Mutating a minibinder against a heterokaryon incompatibility domain-containing protein

The target was a heterokaryon incompatibility domain-containing protein with this sequence: MRLLNTRTLEIHEFPGDSDEKYAILSHRWREDECDLQHMSMPDVVLRKGYDKIKFCCEQALKDRLDWAWVDTCCIDKTSTAELSEAINSMFRWYQNAQVCYAYLDDVTDLDGLGESFWFSRGWTLQELIAPKIVWFYSSSWAYLGSKVDLAAQLHNYTGIEQSVLSTGRFDHVCIAHRMEWAAKRKTTRIEDQAYCLLGIFDVNLPLIYGEGKRHFCDFSKRL

The starting binder had this sequence: MSLEEFEGVYRFFNDKIQNLPLESGELFYQVAESVYEKYAGDDPELKAIAEKGKEDFLEWKRKNQ

Folding the sequences together gives this model.
Amino acid sequence: MRLLNTRTLEIHEFPGDSDEKYAILSHRWREDECDLQHMSMPDVVLRKGYDKIKFCCEQALKDRLDWAWVDTCCIDKTSTAELSEAINSMFRWYQNAQVCYAYLDDVTDLDGLGESFWFSRGWTLQELIAPKIVWFYSSSWAYLGSKVDLAAQLHNYTGIEQSVLSTGRFDHVCIAHRMEWAAKRKTTRIEDQAYCLLGIFDVNLPLIYGEGKRHFCDFSKRL
Amino acid sequence: MSLEEFEGVYRFFNDKIQNLPLESGELFYQVAESVYEKYAGDDPELKAIAEKGKEDFLEWKRKNQ
């Protein structure tokens, strides 16, 4: 697992899942995102996607976290092995984070929260449910509220029970209802619905490595 | 998982796969297979449904190649 140092923005690799305390970013992809290779280049600061990484690290420092995770730069998308690990680990990595920062690039204030495209992305289902703590930020990085404080509004947008949003626990929710959460996401790609189900069912995709077959959604196109 | 829930999961995946292109249907079956293996365990009734899911997928795949 790779993590950003929140002080230096340097990427460090940890074996397996890190025992370090870290913040995690939830965002939708836009143009000019920073990948792993960009982070070592002097001109990375000129990329539009850099501001999200910088702000995530600055916020994590304010929260006394030395590490952060961002899917755009913490995954080596040139490695099939690493893409496979990331797809199978995503729910757990969000679950294990100390805090998730949900950046809503299309929301200026709380009144516009429910209209964000963030709620239509398949991946953000896991990114909403798995972390115990989620803090929502506007397009200007203004704090909008927490998952717990906004549980009623989030229930209206997603159909996820307020008790699930408040506790992060869904073992008591029947499988049919969990499948409805995924089905309500109007993803741009059908494959994202499949990946949402990995975390919801707590299962892994088999045969991602070395088989010469391509069985996973084009996660690299999202990133 | 109850028998009713497991049958519901089987129907969900089978209905999804039937309406997908070959590559997407293969991806959904990989997820379904992992779900069947985890939640069927050693229960012979649930394992029989999982085998039916596999047979349905292989027939679907044969028709769509």

All structures and outcomes described here were predicted by computation, and none was measured.

The first candidate combined K16E and F28Q, and the model predicted impaired binding relative to the starting design. The binder's Lys16 had formed a hydrogen bond with target Gln193, which Glu16 hardly reached. Binder Phe28 had rested against target Ile190, Gln193 and Ala194, whereas the smaller, polar Gln28 kept only Ala194. Either loss could have accounted for the result.

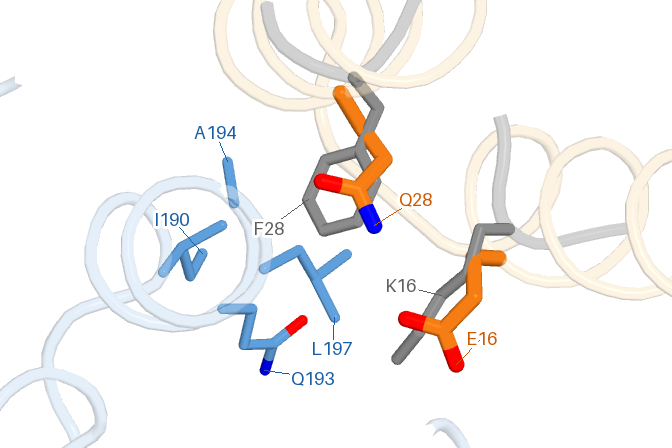
F28Q and K16E are shown with old side chains in gray, new ones in orange, and target Ile190, Gln193, Ala194 and Leu197 in blue. The close-ups each come from a single predicted structure, whose polar contacts are dashed; the text goes by what most predictions agree on, which may be fewer bonds.

Once F28M alone was made in the starting design, the binder was predicted to hold the target more loosely. Met28 lay against target Gln193, Ala194 and Leu197 but left Ile190, which binder Pro21 now touched. Elsewhere, binder Phe13 parted from target Leu197, and binder Lys16 and Ser24 lost their hydrogen bonds to target Gln193 and Glu191. A flexible chain seemed a poor substitute for the rigid ring, although both were hydrophobic.

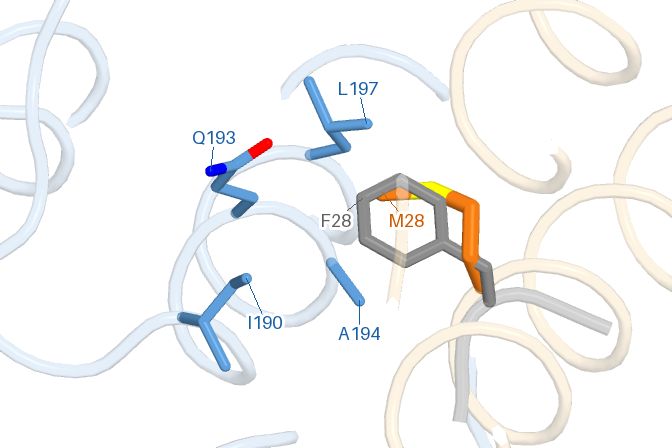
F28M is shown with target Ile190, Gln193, Ala194 and Leu197.

Binding was then examined for S34A with V35I, both in the binder's second helix, and the computed result was a gain over the starting design. Ala34 gave up the serine's hydrogen bond to the backbone of target Asn204 but stayed against Val203. Ile35, like the valine before it, met target Phe201 and Val203. New packing also appeared between binder Glu5 and target Ile175, and between binder Glu23 and target Arg214. More hydrophobic side chains plausibly suited the nonpolar patch around Val203, though neither mutation could be credited separately. Both were carried forward, and this candidate became the current lead.

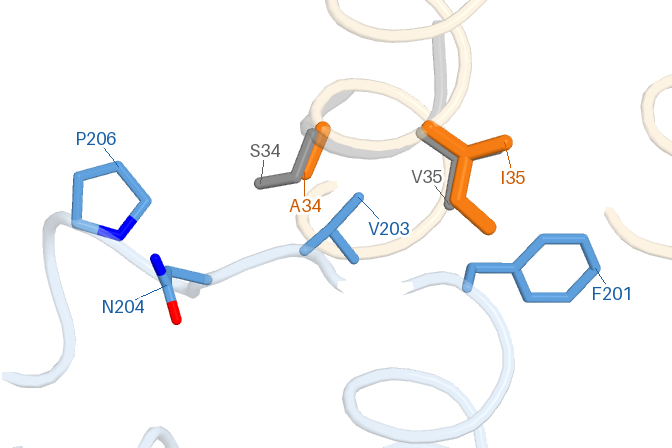
S34A and V35I are shown with target Phe201, Val203, Asn204 and Pro206.

With F28M added, the binder was a weaker predicted hit than the current lead. This time Met28 kept target Ile190 and Ala194 and lost Gln193. In both backgrounds, methionine covered only part of the surface that phenylalanine had spanned, suggesting that the breadth of the ring mattered.

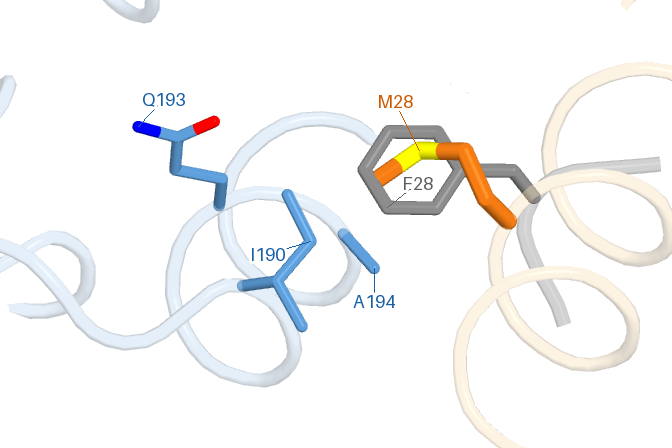
F28M is shown with target Ile190, Gln193 and Ala194.

For L27I with F28Y, the model indicated impaired binding. Binder Leu27 had nestled among target Glu191, Ala194, Tyr195 and His215, and isoleucine, which branches closer to the backbone, no longer reached Ala194. Tyr28 stayed against target Ile190 and Ala194 and formed hydrogen bonds to Gln193 and the Ile190 backbone. The new bonds may not have repaid the cost of taking a hydroxyl out of water, or the poorer fit at position 27 may have outweighed them.

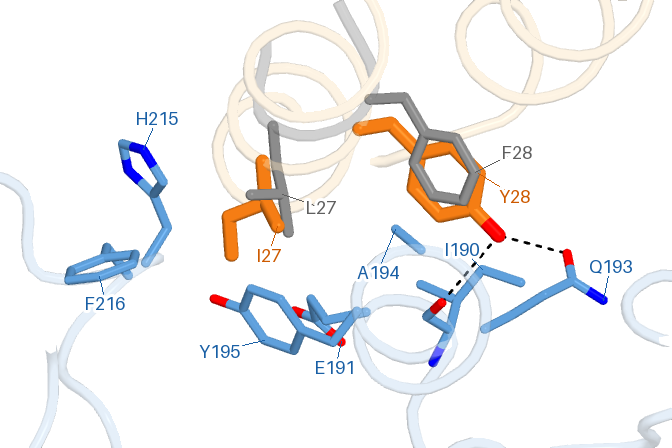
L27I and F28Y are shown with target residues including Ile190, Glu191, Gln193, Ala194, Tyr195 and His215.

Once E5W and K38A were introduced, the binder was expected to bind far more loosely than the current lead. Binder Lys38 had made a salt bridge with target Asp202, hydrogen-bonded to its backbone and lain along Val203. Short, uncharged Ala38 merely grazed Val203. In the binder's first helix, Trp5 still touched target Ile175 but lacked the glutamate's hydrogen bond to that residue's backbone. Binder Met1 and Tyr39 also lost their packing against target Ile175 and Phe201, respectively, so the damage was spread over both helices.

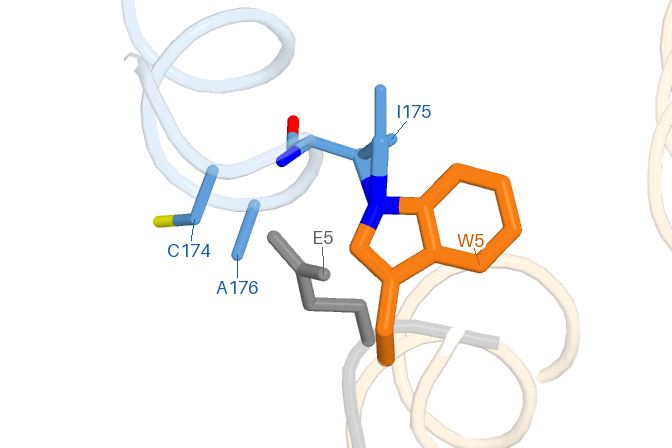
E5W is shown with target Cys174, Ile175 and Ala176.

When E5D and F28V were examined together, the result was a large loss in computed binding. Asp5 preserved the glutamate's contacts with target Ile175, while the compact Val28 touched target Ile190, Glu191 and Ala194 but missed Gln193. Binder Phe13 lost target Leu197, binder Leu27 lost target Ala194, and binder Glu23 exchanged target Arg214 for the like-charged Glu211. These changes cast suspicion on the missing ring, although a cost from E5D could not be excluded.

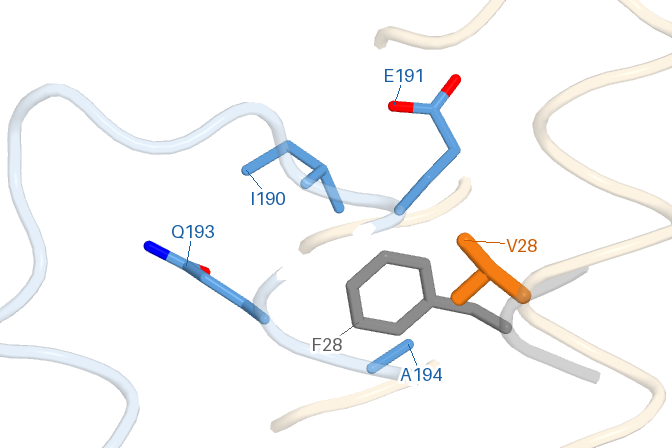
F28V is shown with target Ile190, Glu191, Gln193 and Ala194.

The binder with S24D and K38Y was a far weaker predicted hit than the current lead. It could not be placed reliably on the target, so only the old contacts offered clues. Binder Ser24 had hydrogen-bonded to target Glu191, which an aspartate might repel, and tyrosine could not reproduce the salt bridge from binder Lys38 to target Asp202.

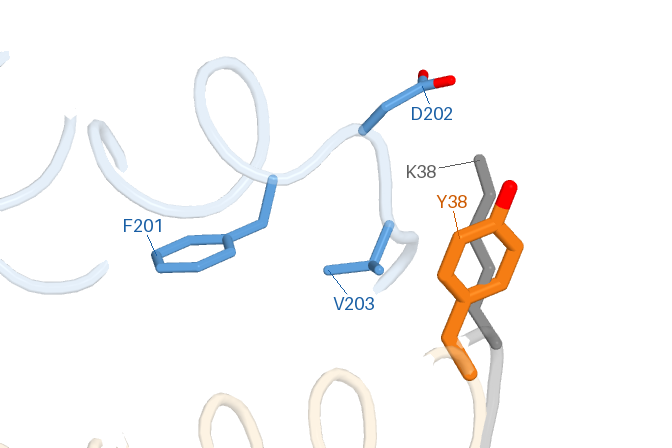
K38Y is shown with target Phe201, Asp202 and Val203.

For A34Y alone, the model reported severely impaired binding. Binder Ala34 had sat against target Val203, and with tyrosine in its place no trustworthy arrangement of the complex emerged. Since serine and alanine had both been accommodated, the likeliest explanation was that the site had too little room for an aromatic ring.

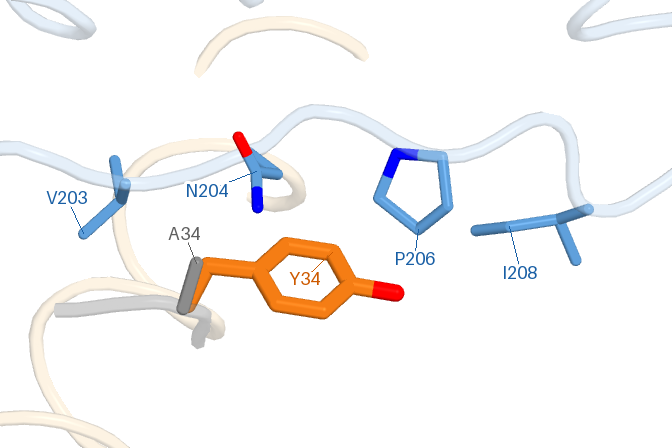
A34Y is shown with target Val203, Asn204, Pro206 and Ile208.

Once E5W was paired with F28L, the modelled binding was much looser than that of the current lead. Trp5 reached target Phe201 as well as Ile175, but its position again lost the backbone hydrogen bond, and binder Met1 again left Ile175. Leu28 retained target Ile190 and Ala194 without extending to Gln193. The tryptophan's added hydrophobic contact was apparently not enough to offset these losses.

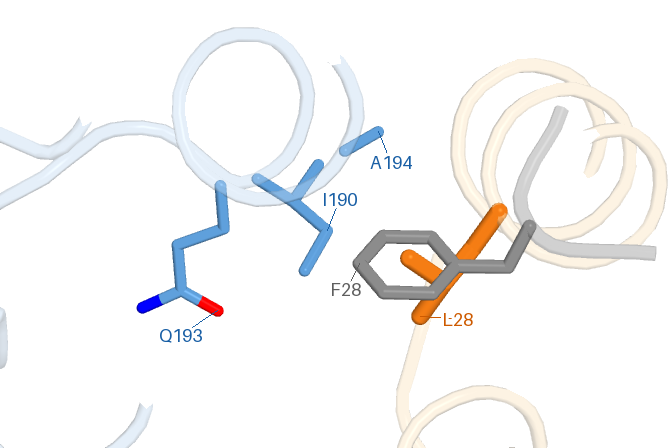
F28L is shown with target Ile190, Gln193 and Ala194.

Binding was examined for L20S with V31I, and the prediction was a loss relative to the current lead. Leu20, in the loop between the binder's first and second helices, had covered target Ile190, which the small, polar serine scarcely touched. In the second helix, Ile31 kept the valine's contacts with target Ala194 and Leu198 and added Leu205, while binder Tyr39 lost its packing against target Phe201. Uncovering Ile190 was a plausible cause, but the effect of V31I by itself remained unknown.

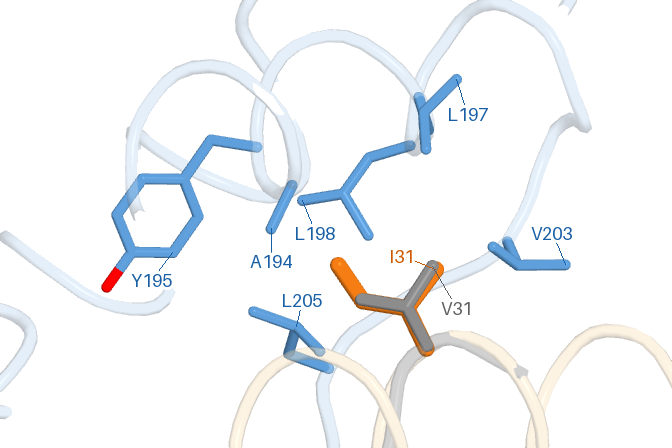
V31I is shown with target residues including Ala194, Leu198 and Leu205.

The candidate with F12H and F28R was predicted to be a much weaker hit. His12, in the binder's first helix, stayed against target Met179 as phenylalanine had. Arg28, however, only brushed target Ile190 and Gln193. The hydrogen bond from binder Lys16 to target Gln193 disappeared, as did the contact of binder Glu23 with target Arg214. A charged side chain probably fitted poorly on the largely nonpolar surface beneath position 28, though the histidine may have contributed.

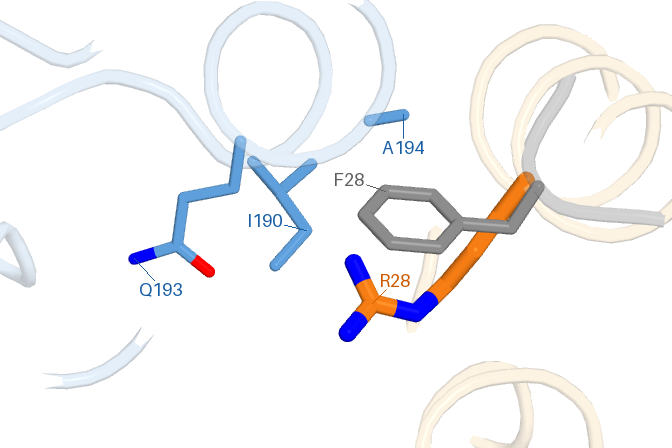
F28R is shown with target Ile190, Gln193 and Ala194.

For F12N alone, the model predicted improved binding. Binder Phe12 had leaned on target Met179, whereas the smaller Asn12 settled against target Ile175 and Ala176. Binder Glu5 lost its hydrogen bond and packing with Ile175, and in this complex formed a salt bridge with target Arg178. Met179 was still covered, by binder Phe13 and Lys16. Removing the ring may have let the first helix sit more comfortably, but the contacts did not clearly explain the gain. F12N joined S34A and V35I in the current lead.

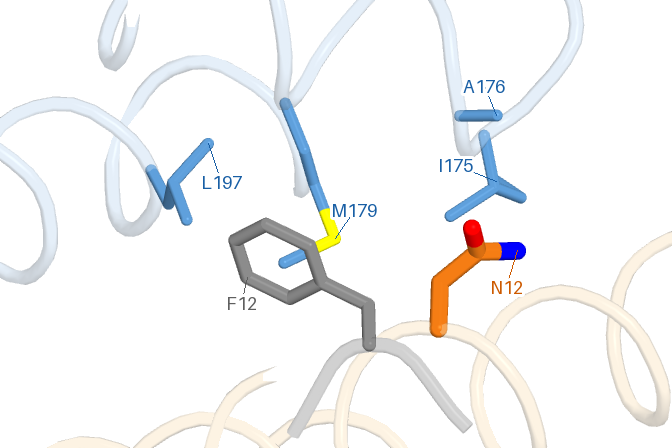
F12N is shown with target Ile175, Ala176, Met179 and Leu197.

Once E5N and I35N were added to this lead, the binder was predicted to bind far more loosely, and its position on the target was uncertain. Neutral Asn5 could not keep the salt bridge with target Arg178, and Asn35 put a polar amide where isoleucine had met the hydrophobic target residues Phe201 and Val203. Either change might have unsettled the interface.

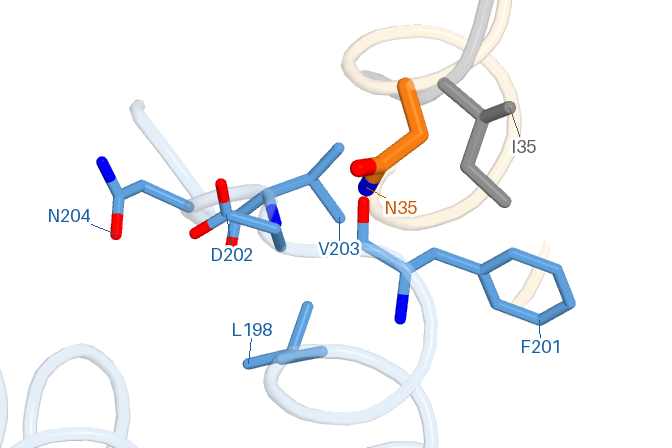
I35N, laid onto the earlier design's pose, is shown with target Leu198, Phe201, Asp202, Val203 and Asn204.

Binding was examined for E23H with S24Y, near the start of the binder's second helix, and the computed result was a large loss relative to the current lead. Glu23 had only skimmed target His215, and His23 was similarly marginal beside target Arg214 and His215. Ser24, which in this lead rested on target Ile190, became a tyrosine that also lay against target Glu191 and hydrogen-bonded to Asp218. Binder Val31 gained contact with target Leu197 as well. These added contacts left the loss unexplained.

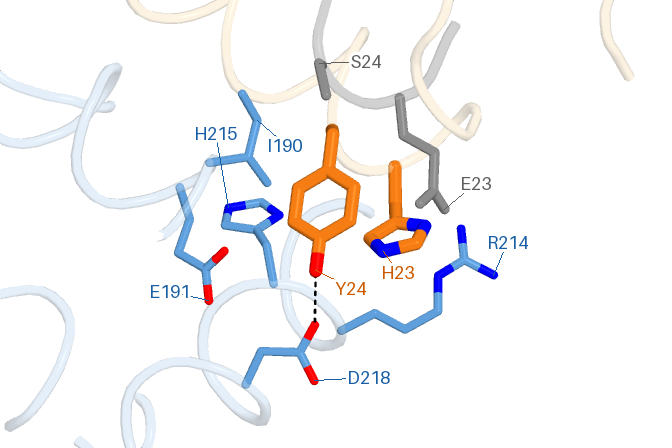
S24Y and E23H are shown with target Ile190, Glu191, Arg214, His215 and Asp218.

The best design overall carried F12N, S34A and V35I. It was predicted to bind far better than the starting design, with a confidently modelled interface, and had this sequence: MSLEEFEGVYRNFNDKIQNLPLESGELFYQVAEAIYEKYAGDDPELKAIAEKGKEDFLEWKRKNQ

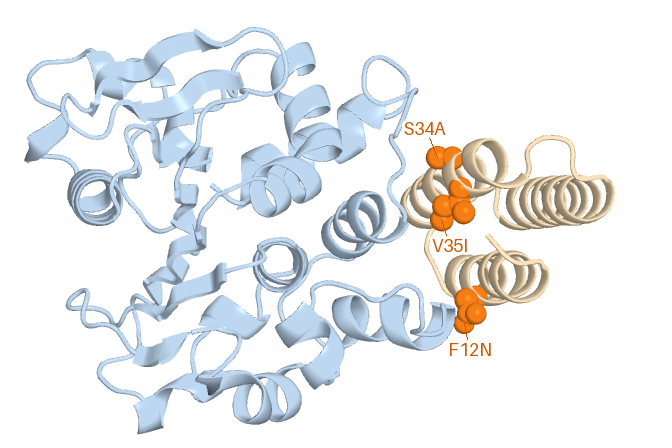
The whole final complex is shown with the target in pale blue, the binder in pale orange and the side chains that differ from the start as orange spheres.

Taken together, the predictions favored a binder whose second helix presented a closely fitted hydrophobic face. Binder Phe28 spanned target Ile190, Gln193 and Ala194, and every candidate that replaced it fared worse, although only methionine was tested alone. Around it, binder Leu20 covered target Ile190, binder Leu27 met target Ala194 and Tyr195, and binder Val31 met target Leu198 and Leu205. Beside target Phe201 and Val203, the preferred combination was a small residue at binder position 34 and a branched hydrophobic one at 35. On the first helix, asparagine was preferred to phenylalanine at position 12, with binder Phe13 covering target Met179, Leu197 and Phe201.

The favored design also kept polar links, from binder Lys38 to target Asp202, binder Glu5 to target Arg178, binder Lys16 to target Gln193, and binder Tyr39 to the backbone of target Phe201. Support for the charged residues came only from paired mutations, and Tyr39 was never varied. The predictions argued against bulk at position 34 and, less directly, against polar residues at 20 and 35 or aspartate and tyrosine at 24. They gave no reason to trade well-fitted packing for extra hydrogen bonds.